A site made of loops poses a particular chemical problem. It mixes exposed backbone carbonyls and amides with small nonpolar patches and scattered charges, so a binder must supply polar partners and hydrophobic cover close together. Our target is a ChrR-like cupin domain-containing protein from Sphingomonadaceae, and our binder is a 71-residue minibinder that meets it with two helices and an N-terminal loop. All structures and binding outcomes here are computational estimates, and none has been measured.

Target sequence: MMKELEKTLHVHSEEIPYIPAAPGMEIRILHARVKDDFYVTQLRAQPGCVSGLHKHPINKGTGGFTLRGAWGHDHQYLYRPGTYIFETPGVVHQFLNGPEETEVVFFGDLVAEFVDPETLQVIGVVDGPAVINRYLQYCEEKGVSARFLNDS

Starting binder: MISSPEDRGMQLKKHIARLKYYVKRKKDDKKAYELIGFVLDIMKKLGFTEEEVEEYAKEMLEAIEKAKKKR

Folding the sequences together gives this model.
């Protein structure tokens, strides 16, 4: 008995609504593969906004690619369009946006550990499943379709 | 753009957390002062008034002084 053939999945990012993620930051999900702990999201950041102080766990991998604007870790906003970054595990840093609106694609496990600046104790964790659940909840509350690719 | 006083206050707290990290954990006061400079430059490029920039700078510098005393 022949196995049903799978096809290449696709979605246009502009069909997927942004939701609030933090002050000055919005996120949309392009693709979620929960079984593989792999996610693709887009972040839209207002000028000058900054994330909390955080790091990524040693056994995880998240990358990013700048679509427009410019941002950086630690104040330099060197990551202009076309810049690929890898969120080096264990490095304590924050997202800092420059003077323009910025959009970045992030992909991987998406695990971030927010830390106390004095002790480096982890005080909060955001991961792929949490992002998915928040996105789905927001879309339901607002009556909008969650249009991301979900092949979990 | 972040326009509400509450949202601006939350952004300042995030910058201060970074300053504390450099002063207390990294023992790199020079880097902390450099970070202040970059934040103020961004504010100027976003059109903040000189008075607003000075107030932000004052709060960030006070945070560094407080963190150094606890070290």
């Amino acid at each position: 008995m022949m196995k049903e053939l799978e096809k290449t999945l696709h979605v246009h990012s502009e069909e997927i609504p942004y939701i609030p993620a933090a002050p000055g930051m919005e996120i949309r999900i392009l693709h979620a593969r929960v079984k593989d702990d792999f996610y693709v999201t887009q972040l839209r950041a207002q000028p000058g906004c900054v994330s909390g102080l955080h790091k990524h766990p040693i056994n995880k991998g998240t990358g990013g690619f700048t679509l427009r604007g410019a941002w950086g870790h630690d104040h330099q906003y060197l990551y202009r369009p076309g810049t690929y970054i890898f969120e080096t595990p264990g490095v304590v840093h924050q997202f800092l946006n420059g003077p323009e609106e910025t959009e970045v694609v992030f992909f991987g496990d998406l695990v971030a550990e927010f830390v106390d600046p004095e002790t480096l104790q982890v005080i909060g964790v955001v991961d792929g499943p949490a992002v998915i659940n928040r996105y789905l909840q927001y879309c339901e509350e607002k009556g909008v379709s969650a249009r991301f690719l979900n092949d979990s | 753009m972040i326009s509400s006083p509450e949202d601006r206050g939350m952004q300042l707290k995030k910058h201060i957390a970074r300053l504390k990290y450099y002063v207390k954990r990294k023992k790199d006061d020079k880097k902390a002062y450099e970070l202040i400079g970059f934040v103020l430059d961004i504010m100027k490029k976003l059109g903040f008034t000189e008075e607003e920039v000075e107030e932000y700078a004052k709060e960030m510098l006070e945070a560094i002084e407080k963190a150094k005393k606890k070290r």

Binder helix 1 runs from target Pro23, past Val50 to Leu53, toward Pro117 and Leu120. Helix 2 spans target His75 to Pro99. Each variant mutates the working design, the best binder so far, which is initially the starting sequence.

If p.Lys45Phe and p.Leu46Phe are made, binding is likely to be much poorer. In helix 2, Lys45 rests against target Pro99 and Leu46 against target Pro47. Aromatic rings often stack well on proline, but this variant cannot be placed reliably on the target. The two rings may be too bulky here.

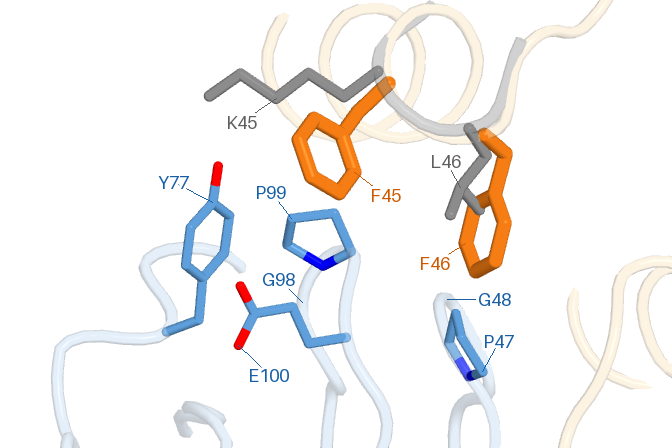
Mutations p.Lys45Phe and p.Leu46Phe overlaid on the earlier pose near target Pro47 and Pro99, with old side chains gray, new ones orange and target residues blue. Here and below, any dashes link polar atoms that lie close in one sampled model; some don't hold up in repeat predictions, and the text doesn't count them.

Once p.Tyr21Leu and p.Phe38Leu are introduced, the predicted interaction weakens sharply. Tyr21 in helix 1 covers target Leu53, Val92 and Leu120, while Phe38 in helix 2 meets target His75. No dependable pose emerges. Leucine preserves hydrophobicity but lacks a ring's reach and flat face, which either position may need.

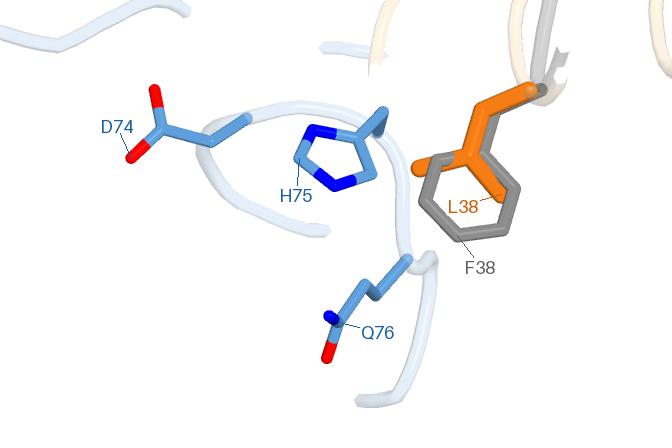
Mutation p.Phe38Leu overlaid on the earlier pose beside target Asp74, His75 and Gln76.

Next come p.Met10Ile and p.Arg18Leu, and the predicted verdict is stabilizing for binding. Ile10 keeps methionine's contact with target Pro23. Arg18 gives up a salt bridge to target Asp74 and a hydrogen bond to the Val92 backbone, leaving Leu18 against target Gln94. Meanwhile, binder Glu34 gains a hydrogen bond to target His75, and Leu35 shifts from His75 to target Leu96. Burying a charge costs hydration energy, so a salt bridge need not repay its price, though we cannot credit either mutation alone. Both enter the working design.

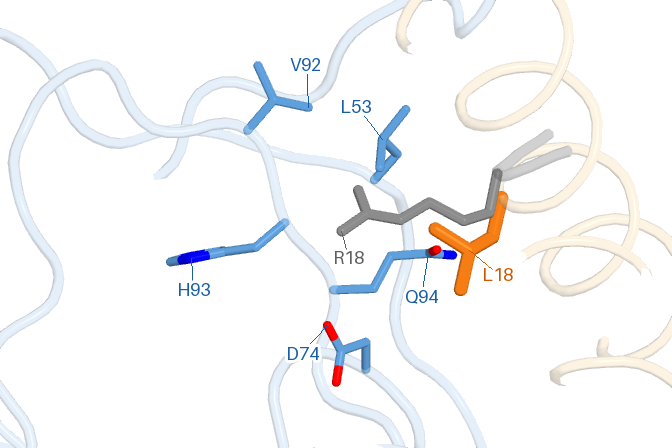
Mutation p.Arg18Leu among target Leu53, Asp74, Val92 and Gln94.

In comparison to the working design, the binder carrying p.Lys24Asn and p.Ile42Ala shows a predicted loss of affinity. Lys24 forms a salt bridge with target Glu118, which the shorter, neutral asparagine only grazes. Ile42 covers target Gly48, Gly98 and Pro99, whereas alanine just brushes Gly48. Either shortening could explain the loss.

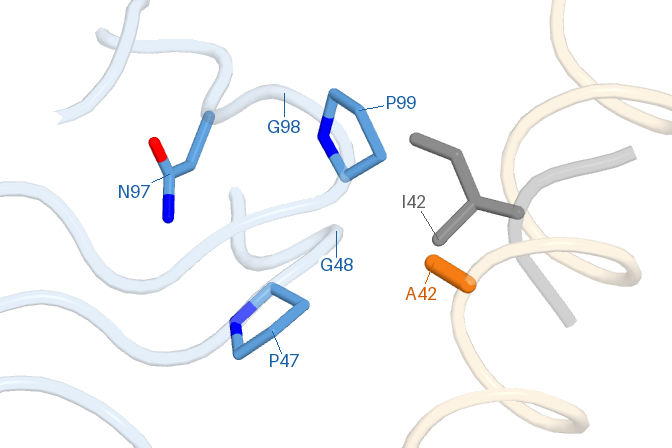
Mutation p.Ile42Ala near target Gly48, Gly98 and Pro99.

The variant with p.Asp7Tyr, p.Gln11Phe and p.Tyr21Leu is predicted to be much the weaker binder. Asp7 lies against target Pro23, and Gln11 hydrogen-bonds to the backbone of target Pro23 and Val50, which phenylalanine's side chain cannot do. The Tyr21 ring is removed too. With the new pose uncertain, we cannot apportion the damage.

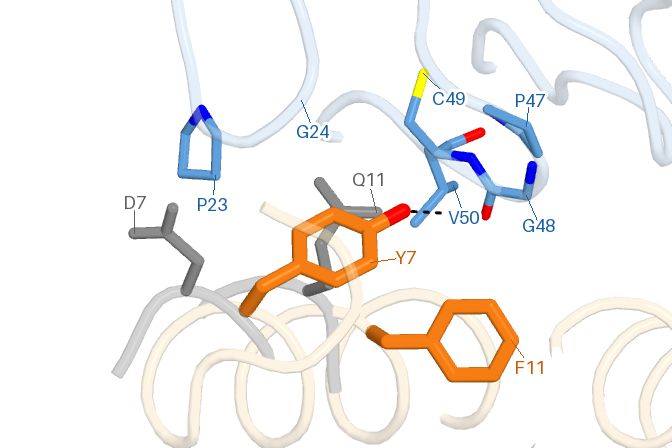
Mutations p.Asp7Tyr and p.Gln11Phe near target Pro23, Cys49 and Val50.

With p.Met1Lys, p.Lys31Thr and p.Ile42Arg, modelled binding falls far short of the working design. Met1 makes backbone hydrogen bonds with target Gln46 and Pro47, Lys31 touches target His75, and Ile42 covers the patch around target Pro99. The variant finds no trustworthy placement. A long, charged arginine against glycine and proline is one plausible cause.

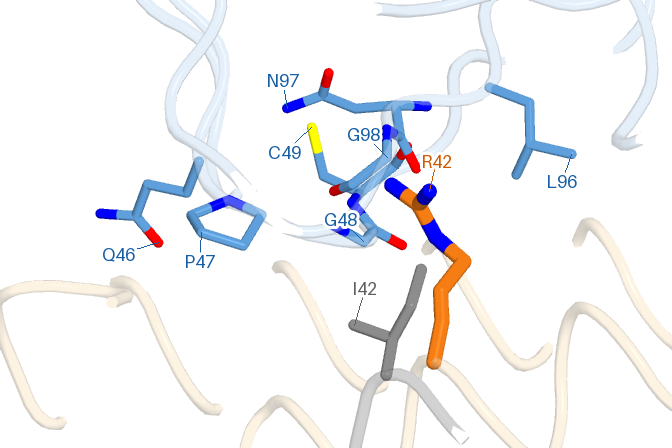
Mutation p.Ile42Arg overlaid on the earlier pose near target Pro47, Gly48 and Gly98.

If p.Tyr21Ser, p.Lys31Arg and p.Glu34Gln are made, binding is likely to be poorer. Ser21 has no lasting contact with the nonpolar patch that tyrosine covers. Arg31 only skims target His75 and Gln76, and Gln34 touches His75 without glutamate's hydrogen bond. Binder Leu35 also leaves target Leu96. Both lost hydrophobic cover and lost polar pairing probably contribute.

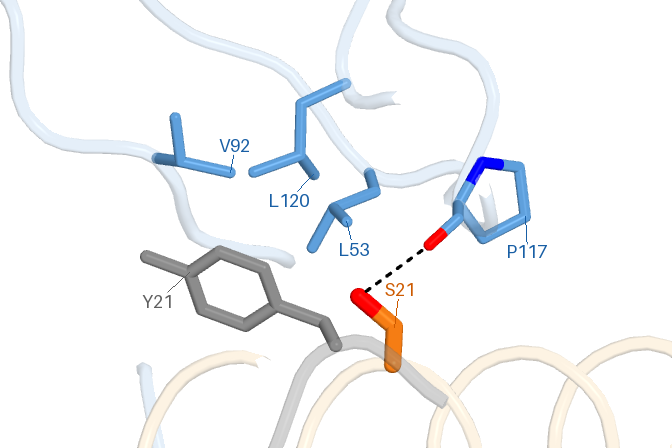
Mutation p.Tyr21Ser facing target Leu53, Val92, Pro117 and Leu120.

Once p.Lys14Leu, p.Lys24Met and p.Phe38Asn are introduced, the predicted interaction weakens greatly. Lys14 lies along target Val50 and Ser51, Lys24 pairs with target Glu118, and Phe38 contacts target His75 and Leu96. The resulting pose is unreliable. Chemically, two charged contacts become greasy and an aromatic one becomes small and polar, so several mismatches are possible.

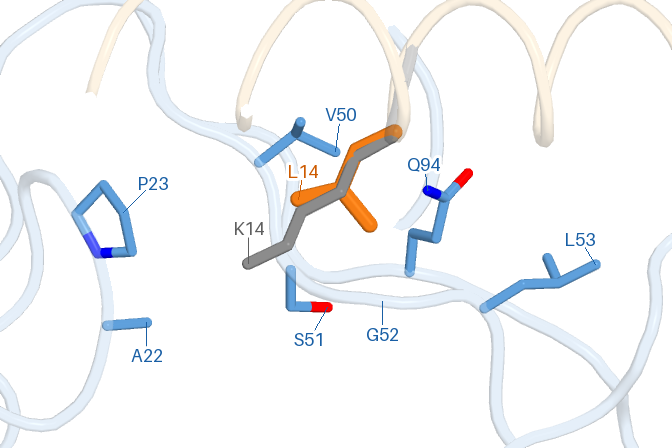
Mutation p.Lys14Leu overlaid on the earlier pose beside target Val50, Ser51 and Gly52.

For p.Lys14Ala, p.Tyr21Leu and p.Met43Leu, the predicted verdict is strongly destabilizing for binding. Again the complex cannot be modelled with confidence. Met43 has no steady partner on the target, so suspicion falls on the other two mutations, which trim the side chains facing target Val50 and the Leu53 patch.

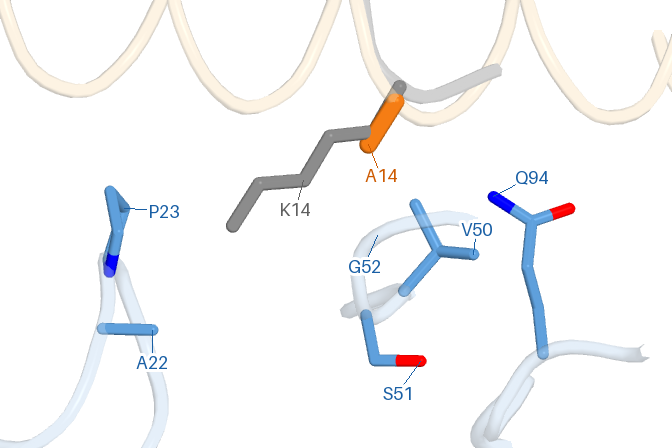
Mutation p.Lys14Ala near target Val50, Ser51 and Gln94.

Compared with the working design, the binder carrying p.Ile10Val, p.Ala17Glu and p.Glu34Gln shows reduced predicted affinity. Val10 still meets target Pro23. Glu17 trades alanine's contact with target Pro117 for a hydrogen bond to the target Leu53 backbone. Gln34 loses the hydrogen bond to target His75, and binder Lys20 loses a salt bridge with target Glu118. The new bond may not repay these losses and the cost of placing a charge beside nonpolar residues.

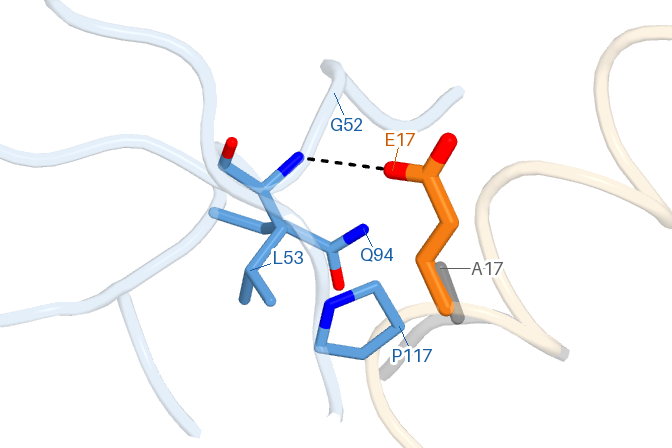
Mutation p.Ala17Glu between target Leu53 and Pro117.

The variant with p.Asp7Glu, p.Lys14Asn and p.Met43Leu is predicted to be the stronger binder. Glu7 stays against target Pro23, and Leu43, like methionine, makes no steady target contact. Asn14 keeps lysine's contacts with target Val50 and Ser51, adding a hydrogen bond to the Val50 backbone and another from its own backbone to target Gln94. Binder Phe38 gains target Leu78, although Glu34 loses its bond to target His75. A short amide suits exposed backbone, making Asn14 a plausible but unproven source of the gain. All three mutations carry forward.

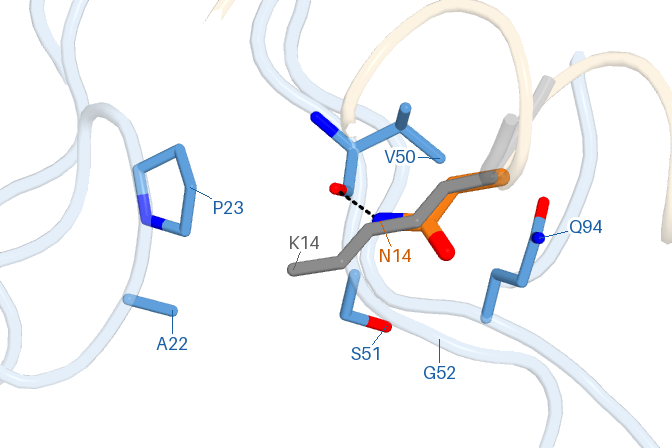
Mutation p.Lys14Asn beside target Val50, Ser51, Gly52 and Gln94.

With p.Glu7Gln and p.Glu34Asp, predicted binding underperforms the working design by a wide margin. Gln7 slips away from target Pro23. Asp34 still touches target His75 but lacks the hydrogen bond that Glu34 now makes to target Gln76, perhaps because it is shorter. These modest changes do not readily explain so large a loss.

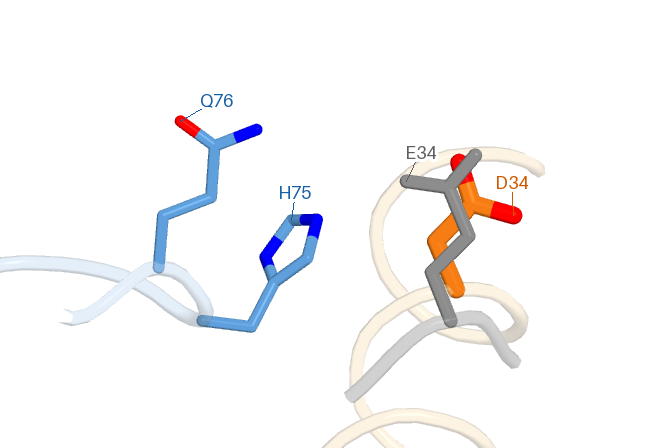
Mutation p.Glu34Asp beside target His75 and Gln76.

If p.Ile10Val, p.Tyr22Arg and p.Lys31Ile are made, binding is likely to be much poorer. Val10 retains target Pro23. Tyr22 leans on target His75, whereas arginine only grazes target His73 and Asp74. Ile31 touches His75 but cannot keep the salt bridge that Lys31 now forms with Asp74. Binder Phe38 also loses target Leu78, suggesting a looser fit across this loop.

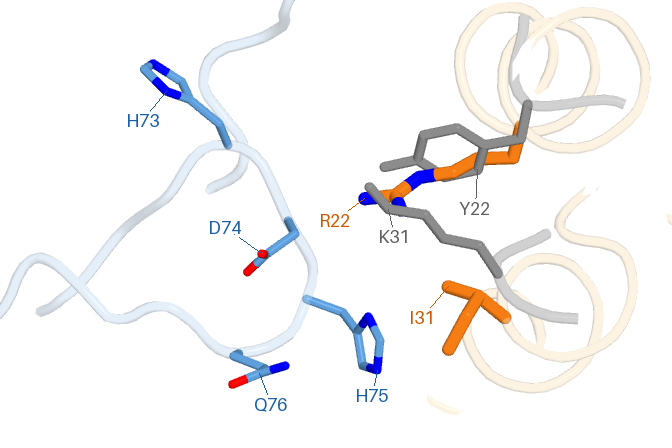
Mutations p.Lys31Ile and p.Tyr22Arg beside the target loop from His73 to Gln76.

Once p.Ser3Tyr, p.Lys45Val and p.Leu46Ala are introduced, the predicted interaction strengthens. Ser3, in the N-terminal loop, has no steady contact. Tyr3 lies against target Gly24 and Cys49 and hydrogen-bonds to the backbone of target Pro47 and Cys49. Val45 keeps target Pro99, and Ala46 joins it there, while binder Ile2 takes up Pro47, the former partner of Leu46. Lys31 loses its salt bridge, yet the whole improves. Tyrosine offers both a ring and a hydroxyl, and the smaller helix 2 residues may help it settle. All three join the working design.

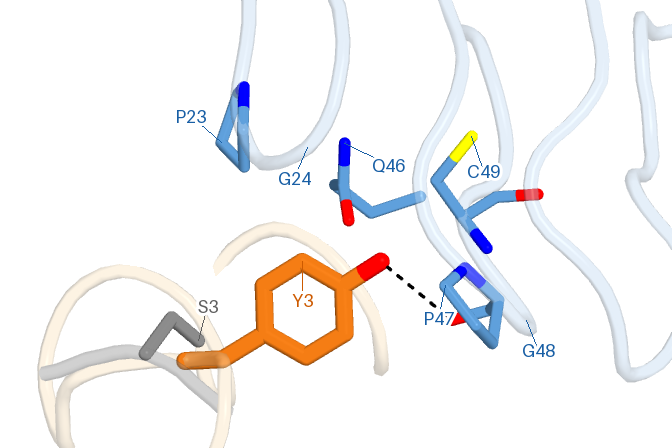
Mutation p.Ser3Tyr among target Gly24, Pro47 and Cys49.

For p.Tyr3Glu, p.Glu7Leu and p.Tyr22Phe, the predicted verdict is heavily destabilizing, and no credible pose remains. Glutamate removes the ring beside target Gly24 and Cys49, leucine replaces the acid beside target Pro23, and phenylalanine lacks the hydroxyl with which Tyr22 now bonds to target Asp74. Any of these could matter.

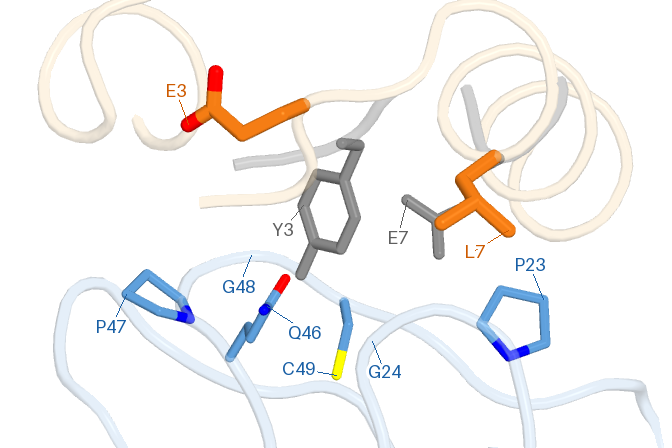
Mutations p.Tyr3Glu and p.Glu7Leu near target Pro23, Gly24, Pro47 and Cys49.

Relative to the working design, the binder carrying p.Tyr3His, p.Arg25Lys and p.Ala46Val shows a large predicted loss of affinity. His3 keeps none of tyrosine's contacts, suggesting that a smaller polar ring is insufficient. Lys25 retains target Leu120 but exchanges Glu118 for Thr119. Val46 moves from target Pro99 to Pro47, which binder Ile2 no longer touches, so added bulk may displace the N-terminal loop.

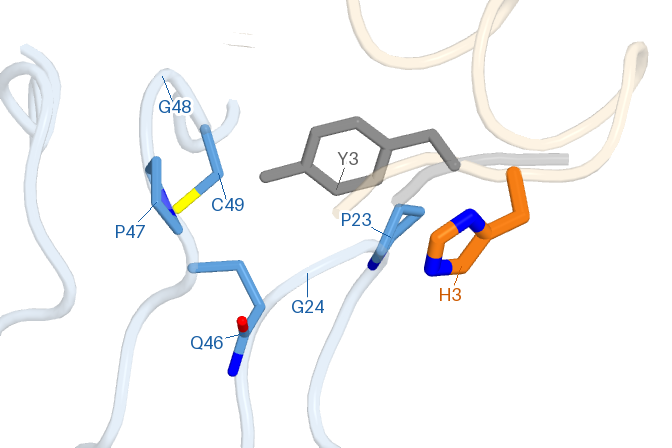
Mutation p.Tyr3His near target Gly24, Pro47 and Cys49.

The variant with p.Tyr21Phe, p.Tyr22Asn and p.Ile42Ser is predicted to be by far the weaker binder. Phe21 keeps target Leu53 and Val92 but misses Leu120. Asn22 loses the hydrogen bond to target Asp74 and finds no steady substitute. Ser42 leaves target Gly98 and Pro99, only brushing Pro47 and Gly48. Each shorter side chain gives up contact, so the loss may be shared.

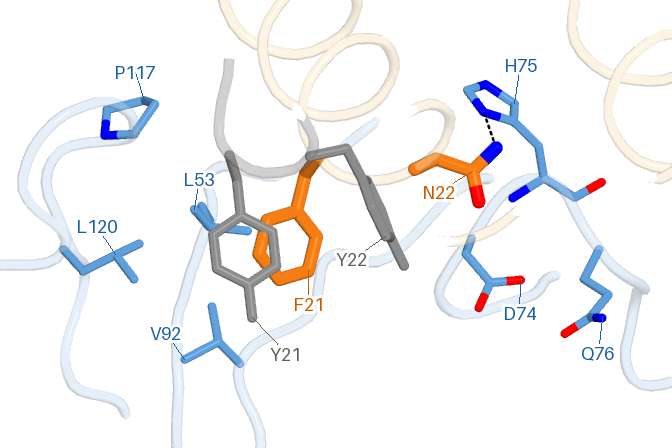
Mutations p.Tyr21Phe and p.Tyr22Asn near target Leu53, Asp74, Val92 and Leu120.

The best design overall therefore carries p.Ser3Tyr, p.Asp7Glu, p.Met10Ile, p.Lys14Asn, p.Arg18Leu, p.Met43Leu, p.Lys45Val and p.Leu46Ala. It is predicted to bind far better than the start, with a confidently modelled interface.

Final binder: MIYSPEERGIQLKNHIALLKYYVKRKKDDKKAYELIGFVLDILKVAGFTEEEVEEYAKEMLEAIEKAKKKR

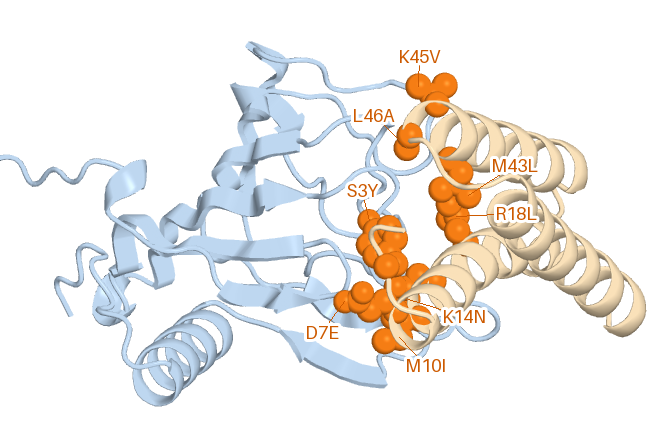
The final complex, with the target pale blue, the binder pale orange and side chains that differ from the start as orange spheres.

What does this target want? Because mutations always come in groups, each preference is an inference. The predictions favor hydrogen-bonding side chains along the target backbone from Pro47 to Val50: binder Tyr3, Gln11 and Asn14. Beside target Pro23, they favor an acid at binder position 7 and isoleucine at 10. Around target Leu53, Val92 and Leu120, they favor Tyr21, flanked by small Ala17 and nonpolar Leu18.

For the polar parts of the site, the predictions favor binder Lys24 and Arg25 at target Glu118, and Tyr22 and Lys31 at target Asp74. On helix 2, they favor Phe38 against target His75 and Leu78, and compact nonpolar Ile42, Val45 and Ala46 around target Pro99. They disfavor replacing the tyrosines at 3, 21 and 22, putting leucine or alanine at 14, shrinking or charging 42, and crowding 45 and 46 with aromatic rings.